The target is a MmcQ/YjbR family DNA-binding protein from Maritalea.

Target sequence: MLSREEFEAYCFALPHTTHVVQWGNASVFKIGGKIFAIYSRWDTEDKDIISFKASDDSFRILPEQTGIAPAKYLARAKWVQVNEDAGWSAEDFHAYIENAYKIVFAKLPKKVKDTL

Starting antibody Fv, with its heavy (HC) and light (LC) chains each numbered sequentially: VH: DVQLQESGPSLVKPSQTLSLTCSVTGDSITSGQWSWIRKFPGNRLEYMGYVAYTGYTRYNPSLKSRISITRDTSKNQYYLDLNSVTTEDTATYYCANIFEGYWGQGTLVTVSA VL: DIVLTQSPATLSVTPGNSVSLSCRASQSVDEFLHWYQQKSHESPRLLIKYADILLSGIPSRFRGRGRGTRFRLSINSVETEDFGMYFCQQLDSFPYTFGGGTKLEIK

The two are predicted to dock like this:
Amino acid sequence: MLSREEFEAYCFALPHTTHVVQWGNASVFKIGGKIFAIYSRWDTEDKDIISFKASDDSFRILPEQTGIAPAKYLARAKWVQVNEDAGWSAEDFHAYIENAYKIVFAKLPKKVKDTL
Amino acid sequence: DVQLQESGPSLVKPSQTLSLTCSVTGDSITSGQWSWIRKFPGNRLEYMGYVAYTGYTRYNPSLKSRISITRDTSKNQYYLDLNSVTTEDTATYYCANIFEGYWGQGTLVTVSA
Amino acid sequence: DIVLTQSPATLSVTPGNSVSLSCRASQSVDEFLHWYQQKSHESPRLLIKYADILLSGIPSRFRGRGRGTRFRLSINSVETEDFGMYFCQQLDSFPYTFGGGTKLEIK
């Protein structure tokens, strides 16, 4: 499981990202004004979770794994959440967060992409 | 207006460490990714790696055990160290922020006995 | 590593004519491809970001297109200042590799 500091360091390193703390201390990262990844404790099991925008395939497949579920408040938007029980490496988290960034970037209006 | 400037030795002996500095003016390195790229004789470009303003680094696997990229935000500088150089490391070295399109003028480093 | 293959290696053109340069990726890079111009003794100059977005200050005769594995850079009515090397770079997957370049030269 990434720590909050490790999560933030990675997300800040992606180009053109912005950061806010919202919703009772969630660490929220955006590209072009749109959220792509969140670090929070929204899960009722008192565990840290990392939530991110998923591809159609990932949203279908990932929740079959222990520690991974459709994101509690974002499932309709095809978000997943991952906790420590998934046993993911830092490289696993980095790959899916980077893909979330790209998915959200691709849907930005061209005039927004021009400013990035 | 943003400027990047490479500095360091133009000649390095085999087996030594190549050390370069990138000085950034007109913008702060407290955001973004700050890269090193080299151009070999024959116009082949190689992306070497970056340091983010947070200290997070990523290195080309081809250079993994030899490369280190660091930064000093108080001086607005970032650095390249390339260990155990050979004549195959002779190239023009650029510092760059590729997502913003900022490039230094480049510095030729020759590795020769 | 993602391999970018640029063609042709050399393109000879008379000023006033139009050209199209090719960059092909070994796997999809979506839109994450940049185009650079590099003249002799200069650093690379970013022309096009994200496949088709022209940077401010770059002449409108330059146009990028493509997505996935096939990309093209067009120059309408080539001017004498356009001669030099052109490189593509993918920014989809680390390391962010470059193509081998196309030399644009006077015919």

The structures and binding outcomes that follow are in silico predictions, not measurements.

Trial 1 combined HC Tyr53→Thr and HC Tyr56→Ile, both in CDR-H2, and scored below the starting design. Thr53 still lay against target Phe12. However, Tyr56 had covered target Tyr10, Ala13 and His94, whereas Ile56 only grazed Ala9 and Ala13, and the neighboring HC Thr54 lost its contact with Phe12. Shrinking two rings at once may have left this patch too thinly covered. The starting design remained the current lead.

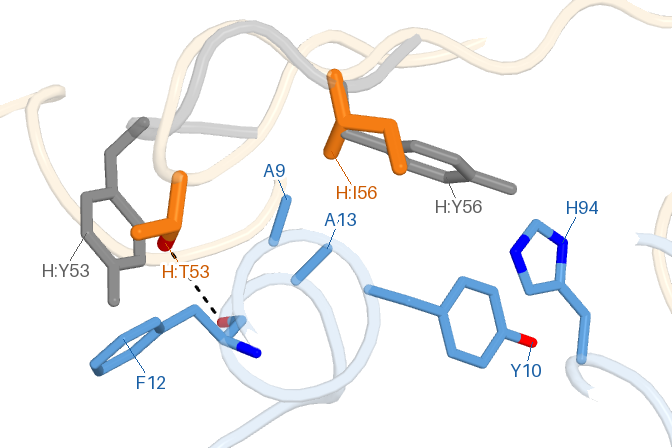
HC Tyr53→Thr and Tyr56→Ile beside target Ala9, Tyr10, Phe12, Ala13 and His94, with old side chains in gray, new ones in orange and target residues in blue. Only one of the repeated predictions is pictured each time, with dashes for its possible hydrogen bonds; the discussion ignores those that don't recur across predictions.

In trial 2, HC Ala52→Val and LC Tyr50→Lys sent computed binding sharply down, and the model could no longer place the antibody with confidence. Ala52 in CDR-H2 had rested on target Ala13, where a branched valine might not fit. Tyr50 in CDR-L2 had packed against target Phe105, and lysine would replace that aromatic pairing with a flexible, charged chain.

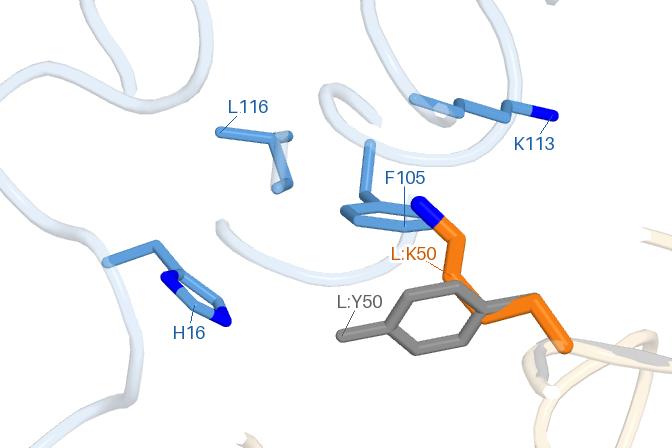
LC Tyr50→Lys, overlaid on the earlier pose, near target His16, Phe105, Lys113 and Leu116.

Trial 3 paired HC Tyr56→Phe with LC Tyr50→Asp. The predicted effect was strongly negative, again with no reliable pose. The HC mutation removed only a hydroxyl, while the LC mutation put a short carboxylate where a ring had met target Phe105. On chemical grounds, aspartate was the likelier problem.

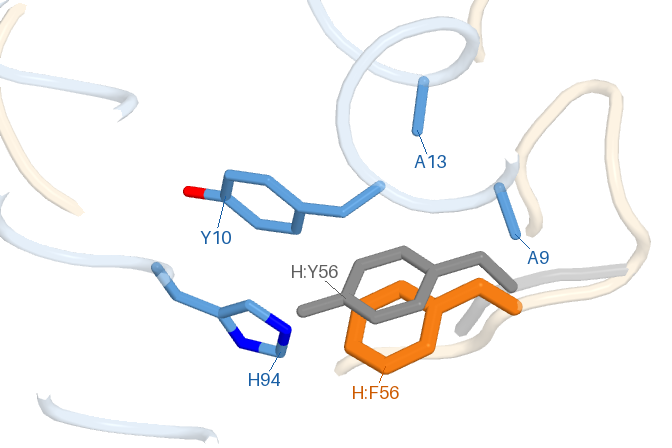
HC Tyr56→Phe, overlaid on the earlier pose, near target Ala9, Tyr10, Ala13 and His94.

LC Glu31→Leu and LC Asp52→Gly, tested in trial 4, were predicted to destabilize the complex severely, leaving its arrangement uncertain. Glu31 in CDR-L1 had both packed on target Phe105 and formed a salt bridge with Lys113. Leucine could offer the packing but not the charge. Asp52 in CDR-L2 had only brushed target Lys110, but removing both acids plausibly made the LC a poorer match for this lysine-rich surface.

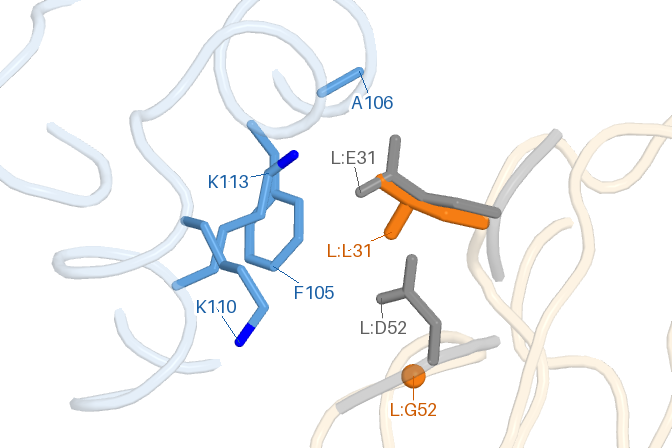
LC Glu31→Leu and Asp52→Gly beside target Phe105, Ala106, Lys110 and Lys113.

Trial 5 combined HC Tyr56→Phe with LC Ser93→Glu in CDR-L3, and underperformed the current lead in silico. Phe56 kept the tyrosine's contacts with target Tyr10, Ala13 and His94, and Glu93, like the serine, hardly reached target Lys102. The contacts did not explain the decline. Still, Phe56 was compatible with a defined pose, which pointed further toward LC Asp50 as the trouble in trial 3.

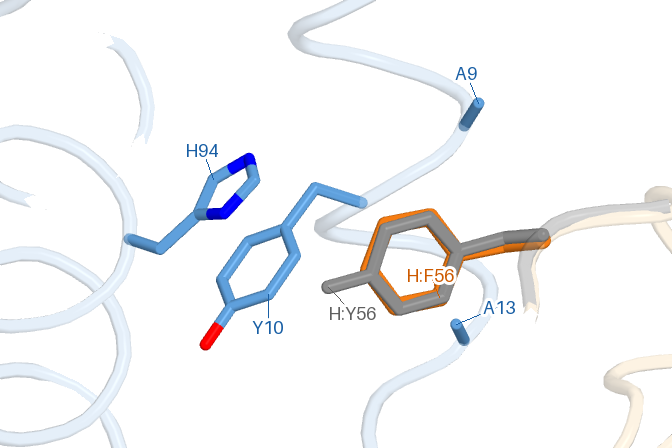
HC Tyr56→Phe beside target Ala9, Tyr10, Ala13 and His94.

With LC Tyr50→Ile and LC Asp92→Trp, trial 6 scored far below the current lead and gave no dependable structure. Asp92 in CDR-L3 had held target Lys102 through a salt bridge and a backbone hydrogen bond. Tryptophan would remove the charge pairing and add considerable bulk. Isoleucine at position 50 was hydrophobic, but lacked tyrosine's flat face for target Phe105.

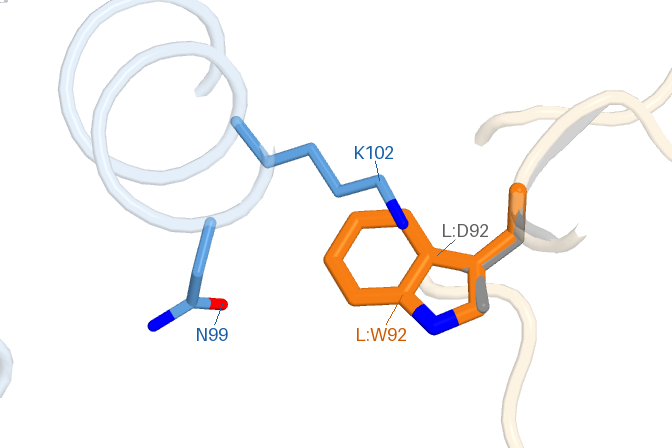
LC Asp92→Trp, overlaid on the earlier pose, near target Asn99 and Lys102.

Trial 7 introduced HC Phe99→Trp and HC Glu100→Tyr in CDR-H3, and computed binding went up. Trp99 kept the packing that phenylalanine had made on target Pro15 and added a backbone hydrogen bond to His16. Tyr100 packed against His16, which the glutamate had scarcely touched. Aromatic rings sit well against proline and histidine, so fuller coverage of this site probably helped, though the two contributions could not be separated. The variant became the current lead.

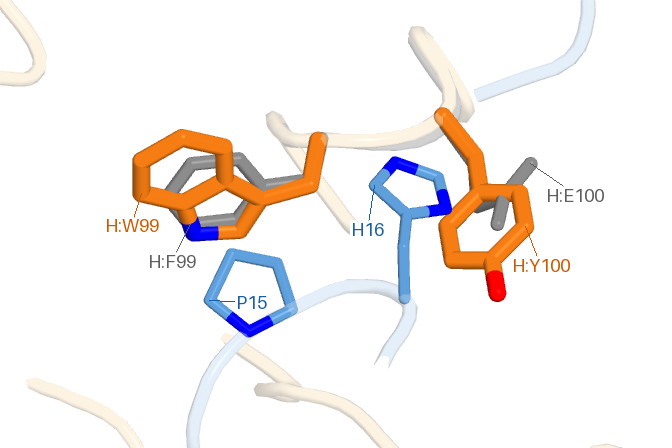
HC Phe99→Trp and Glu100→Tyr beside target Pro15 and His16.

In trial 8, HC Trp99→Phe and HC Tyr100→Gly had a large negative predicted effect, and the pose became unreliable. The tyrosine's packing on target His16 could not survive a change to glycine, but that was probably only part of the story. This variant differed from the starting design solely by glycine in place of Glu100, and that design had held a pose with little contact there. Glycine may therefore have loosened the short CDR-H3 loop itself.

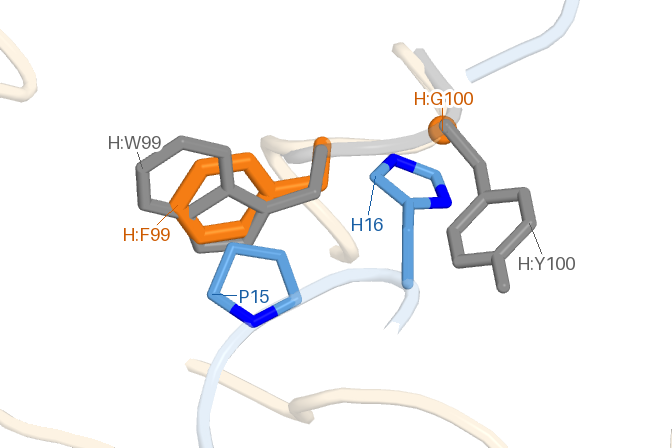
HC Trp99→Phe and Tyr100→Gly beside target Pro15 and His16.

Trial 9, HC Thr54→Asp with LC Tyr50→His, underperformed badly in silico and yielded no trustworthy pose. Thr54 had lain against target Phe12, a nonpolar neighbor poorly suited to a carboxylate. Histidine retained a ring at LC position 50, but a smaller, more polar one that may have covered target Phe105 less well.

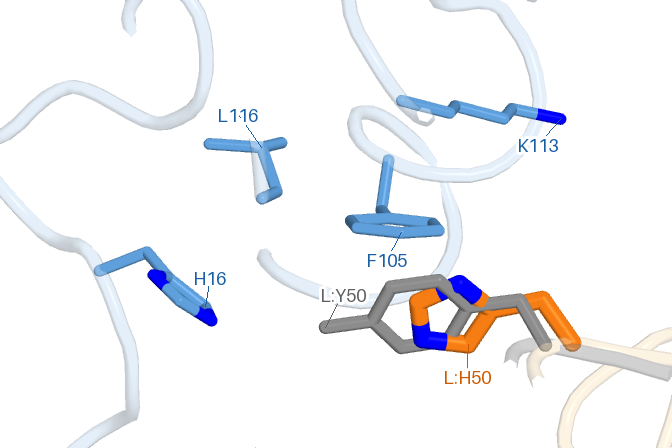
LC Tyr50→His beside target His16, Phe105, Lys113 and Leu116.

HC Tyr56→Ile and LC Leu33→Phe, combined in trial 10, were predicted to stabilize the complex. Where Tyr56 had packed on target Tyr10 and Ala13, Ile56 packed on Ala9 and Tyr10, a suitably nonpolar seat. Position 33 in CDR-L1 made no consistent target contact before or after, so any effect was presumably indirect, perhaps through support of the loop. Ile56 had also appeared in trial 1, so its value may depend on the accompanying residues. Both mutations entered the current lead.

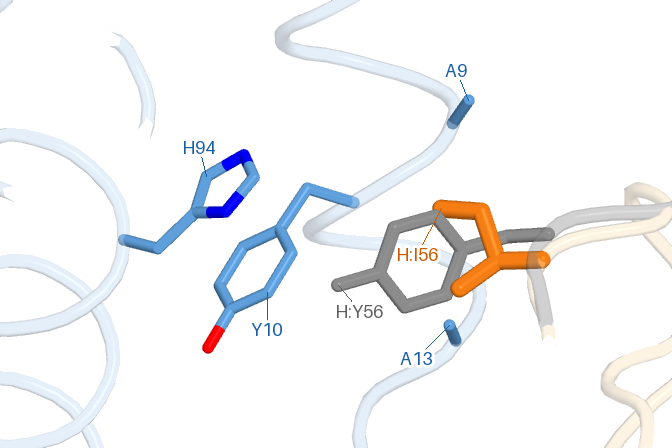
HC Tyr56→Ile beside target Ala9, Tyr10, Ala13 and His94.

Trial 11 brought together HC Tyr53→Arg and LC Tyr96→Glu, and computed binding fell steeply. Arg53 packed on target Phe12, whereas Tyr53 had no stable contact in the current lead, but HC Thr54 lost a hydrogen bond to the backbone of target Ala9. In CDR-L3, Tyr96 had skimmed target Glu98, and its replacement made no lasting contact. An acid near that glutamate may have been unfavorable, although the modest contact changes did not account for so large a drop.

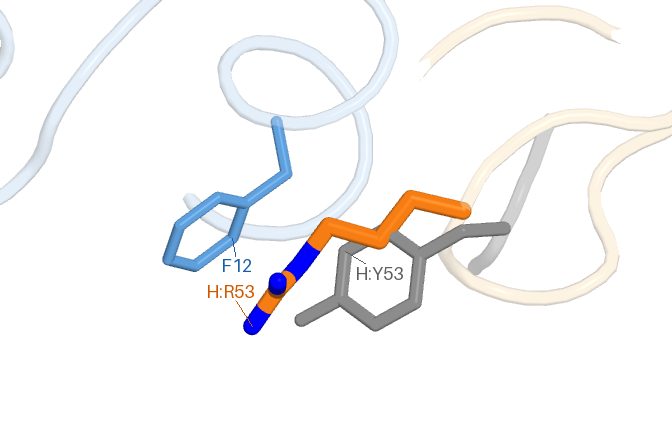
HC Tyr53→Arg beside target Phe12.

For trial 12, the mutations were LC Lys49→Tyr and LC Tyr50→Ile. The variant scored far below the current lead and could not be positioned reliably. Lys49, a framework residue, had packed on target Asp114 and donated hydrogen bonds to the backbone of Asp114 and Leu116. Tyrosine could hardly reproduce those interactions of a flexible amine, and the ring facing target Phe105 was removed at the same time.

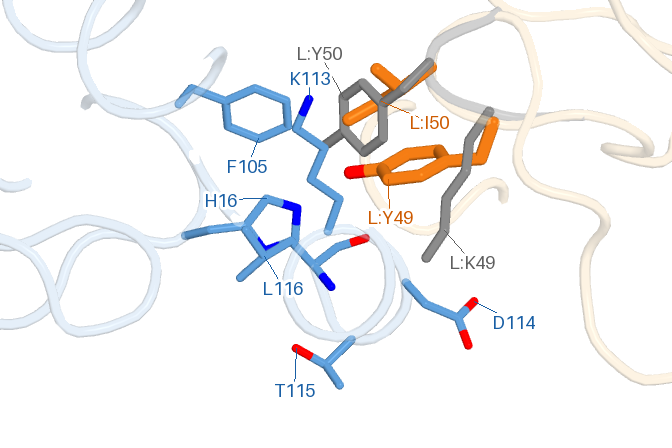
LC Lys49→Tyr and Tyr50→Ile, overlaid on the earlier pose, near target His16, Phe105 and Lys113 through Leu116.

In trial 13, HC Tyr100→Phe and LC Tyr50→Ser were predicted to destabilize the complex greatly, with no convincing pose. Phenylalanine preserved the ring that had packed on target His16, while serine was too small to stand in for tyrosine against Phe105. The LC mutation was thus the stronger suspect, though a role for the Tyr100 hydroxyl could not be excluded.

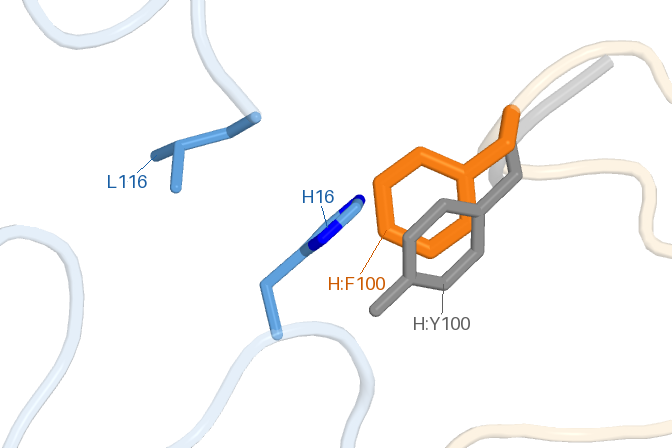
HC Tyr100→Phe, overlaid on the earlier pose, near target His16 and Leu116.

Trial 14 paired HC Thr54→Asn with LC Phe32→Gln, and the predicted effect was negative. Thr54 had packed on target Ala9 and Phe12 and hydrogen-bonded to the Ala9 backbone, while Asn54 merely grazed Ala9. In CDR-L1, Gln32 kept the contact with target Phe105 but lost the one with Lys102. HC Tyr53 gained packing on Ala9 and Ala13, but LC Arg67 came close to the like-charged target Lys113. Both amides seemed to cover nonpolar surface less well than the residues they replaced.

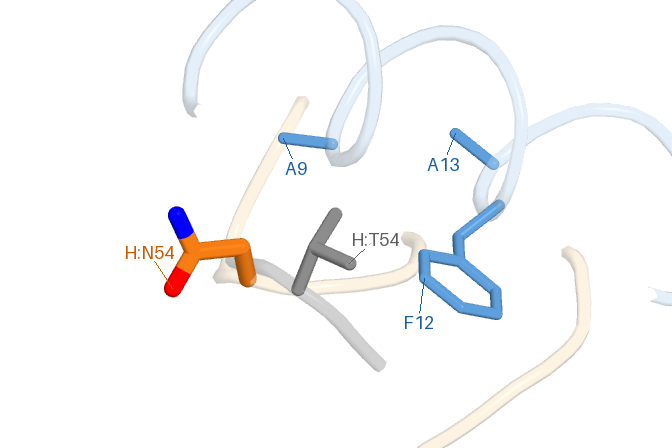
HC Thr54→Asn beside target Ala9, Phe12 and Ala13.

HC Ile56→Ala and LC Lys49→Phe, in trial 15, drove computed binding far down and left the pose unresolved. Alanine would offer much less surface to target Ala9 and Tyr10. Phenylalanine had no side-chain donor to replace the lysine's hydrogen bonds to the backbone of target Asp114 and Leu116. Either loss could have contributed.

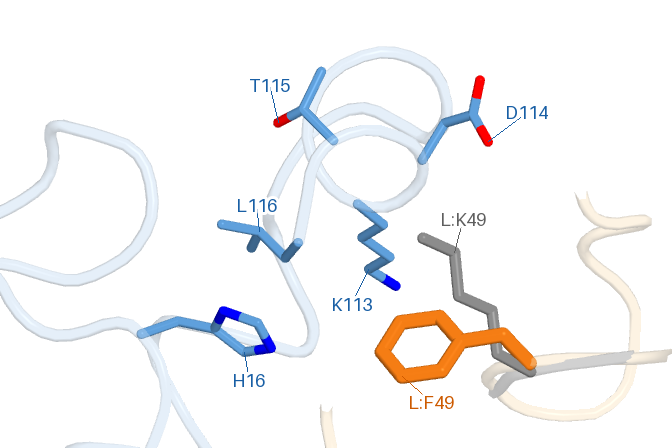
LC Lys49→Phe, overlaid on the earlier pose, near target His16 and Lys113 through Leu116.

Trial 16 combined HC Ser31→Gly with LC Asp92→Asn and outperformed the current lead in silico. Asn92 kept the backbone hydrogen bond to target Lys102 and exchanged the salt bridge for another hydrogen bond, so a negative charge appeared dispensable there. HC position 31, in CDR-H1, made no regular contact as either residue, and HC Thr54 lost its hydrogen bond to target Ala9 and its packing on Phe12. The contacts gave no clear reason for the gain. Both mutations were retained.

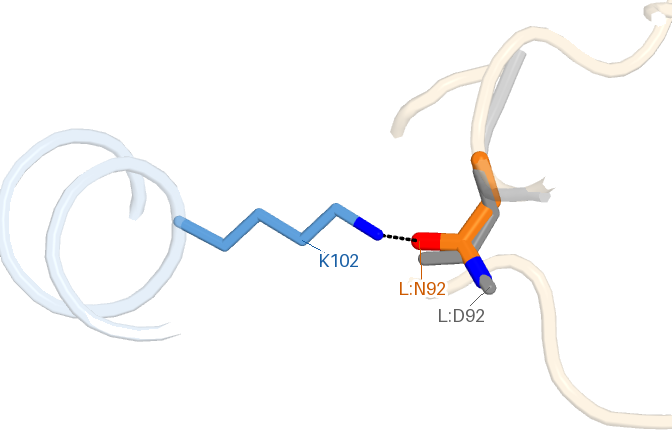
LC Asp92→Asn beside target Lys102.

That variant was the best overall, scoring far above the starting design with a confidently predicted interface. It carried HC Ser31→Gly, Tyr56→Ile, Phe99→Trp and Glu100→Tyr, together with LC Leu33→Phe and Asp92→Asn.

Final sequence: VH: DVQLQESGPSLVKPSQTLSLTCSVTGDSITGGQWSWIRKFPGNRLEYMGYVAYTGITRYNPSLKSRISITRDTSKNQYYLDLNSVTTEDTATYYCANIWYGYWGQGTLVTVSA VL: DIVLTQSPATLSVTPGNSVSLSCRASQSVDEFFHWYQQKSHESPRLLIKYADILLSGIPSRFRGRGRGTRFRLSINSVETEDFGMYFCQQLNSFPYTFGGGTKLEIK

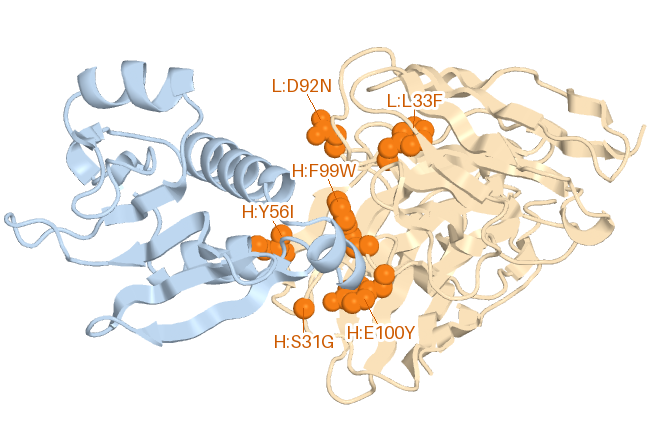
The final complex, with the target in pale blue, the antibody in pale orange and side chains that differ from the start as orange spheres.

Since the mutations came in pairs, the lessons for single positions are inferences. On the HC side, the predictions favor large aromatics at positions 99 and 100 against target Pro15 and His16. They also favor close packing on target Ala9, Phe12 and Ala13, supplied in the final design by HC Ala52, Tyr53, Thr54 and Ile56, while HC Gln33 hydrogen-bonds to the Ala13 backbone.

On the LC side, the clearest preference is for Tyr50, which in the final model packed on target Phe105 and Leu116 and hydrogen-bonded to His16. Every variant that replaced it lost a reliable pose. Around it, the predictions favor LC Lys49 as a donor to the backbone of target Asp114 and Leu116, acidic LC Glu31 opposite Lys113, aromatic LC Phe32 against Lys102 and Phe105, and a small hydrogen-bonding residue such as asparagine at LC position 92 for Lys102. LC Ile53, never varied, added packing on target Lys110, Lys113 and Asp114.

The predictions argue against replacing LC Tyr50, placing aromatics at LC positions 49 or 92, stripping the acids that face the target's lysines, putting glycine at HC position 100, and introducing more polar side chains at HC position 54 or LC position 32.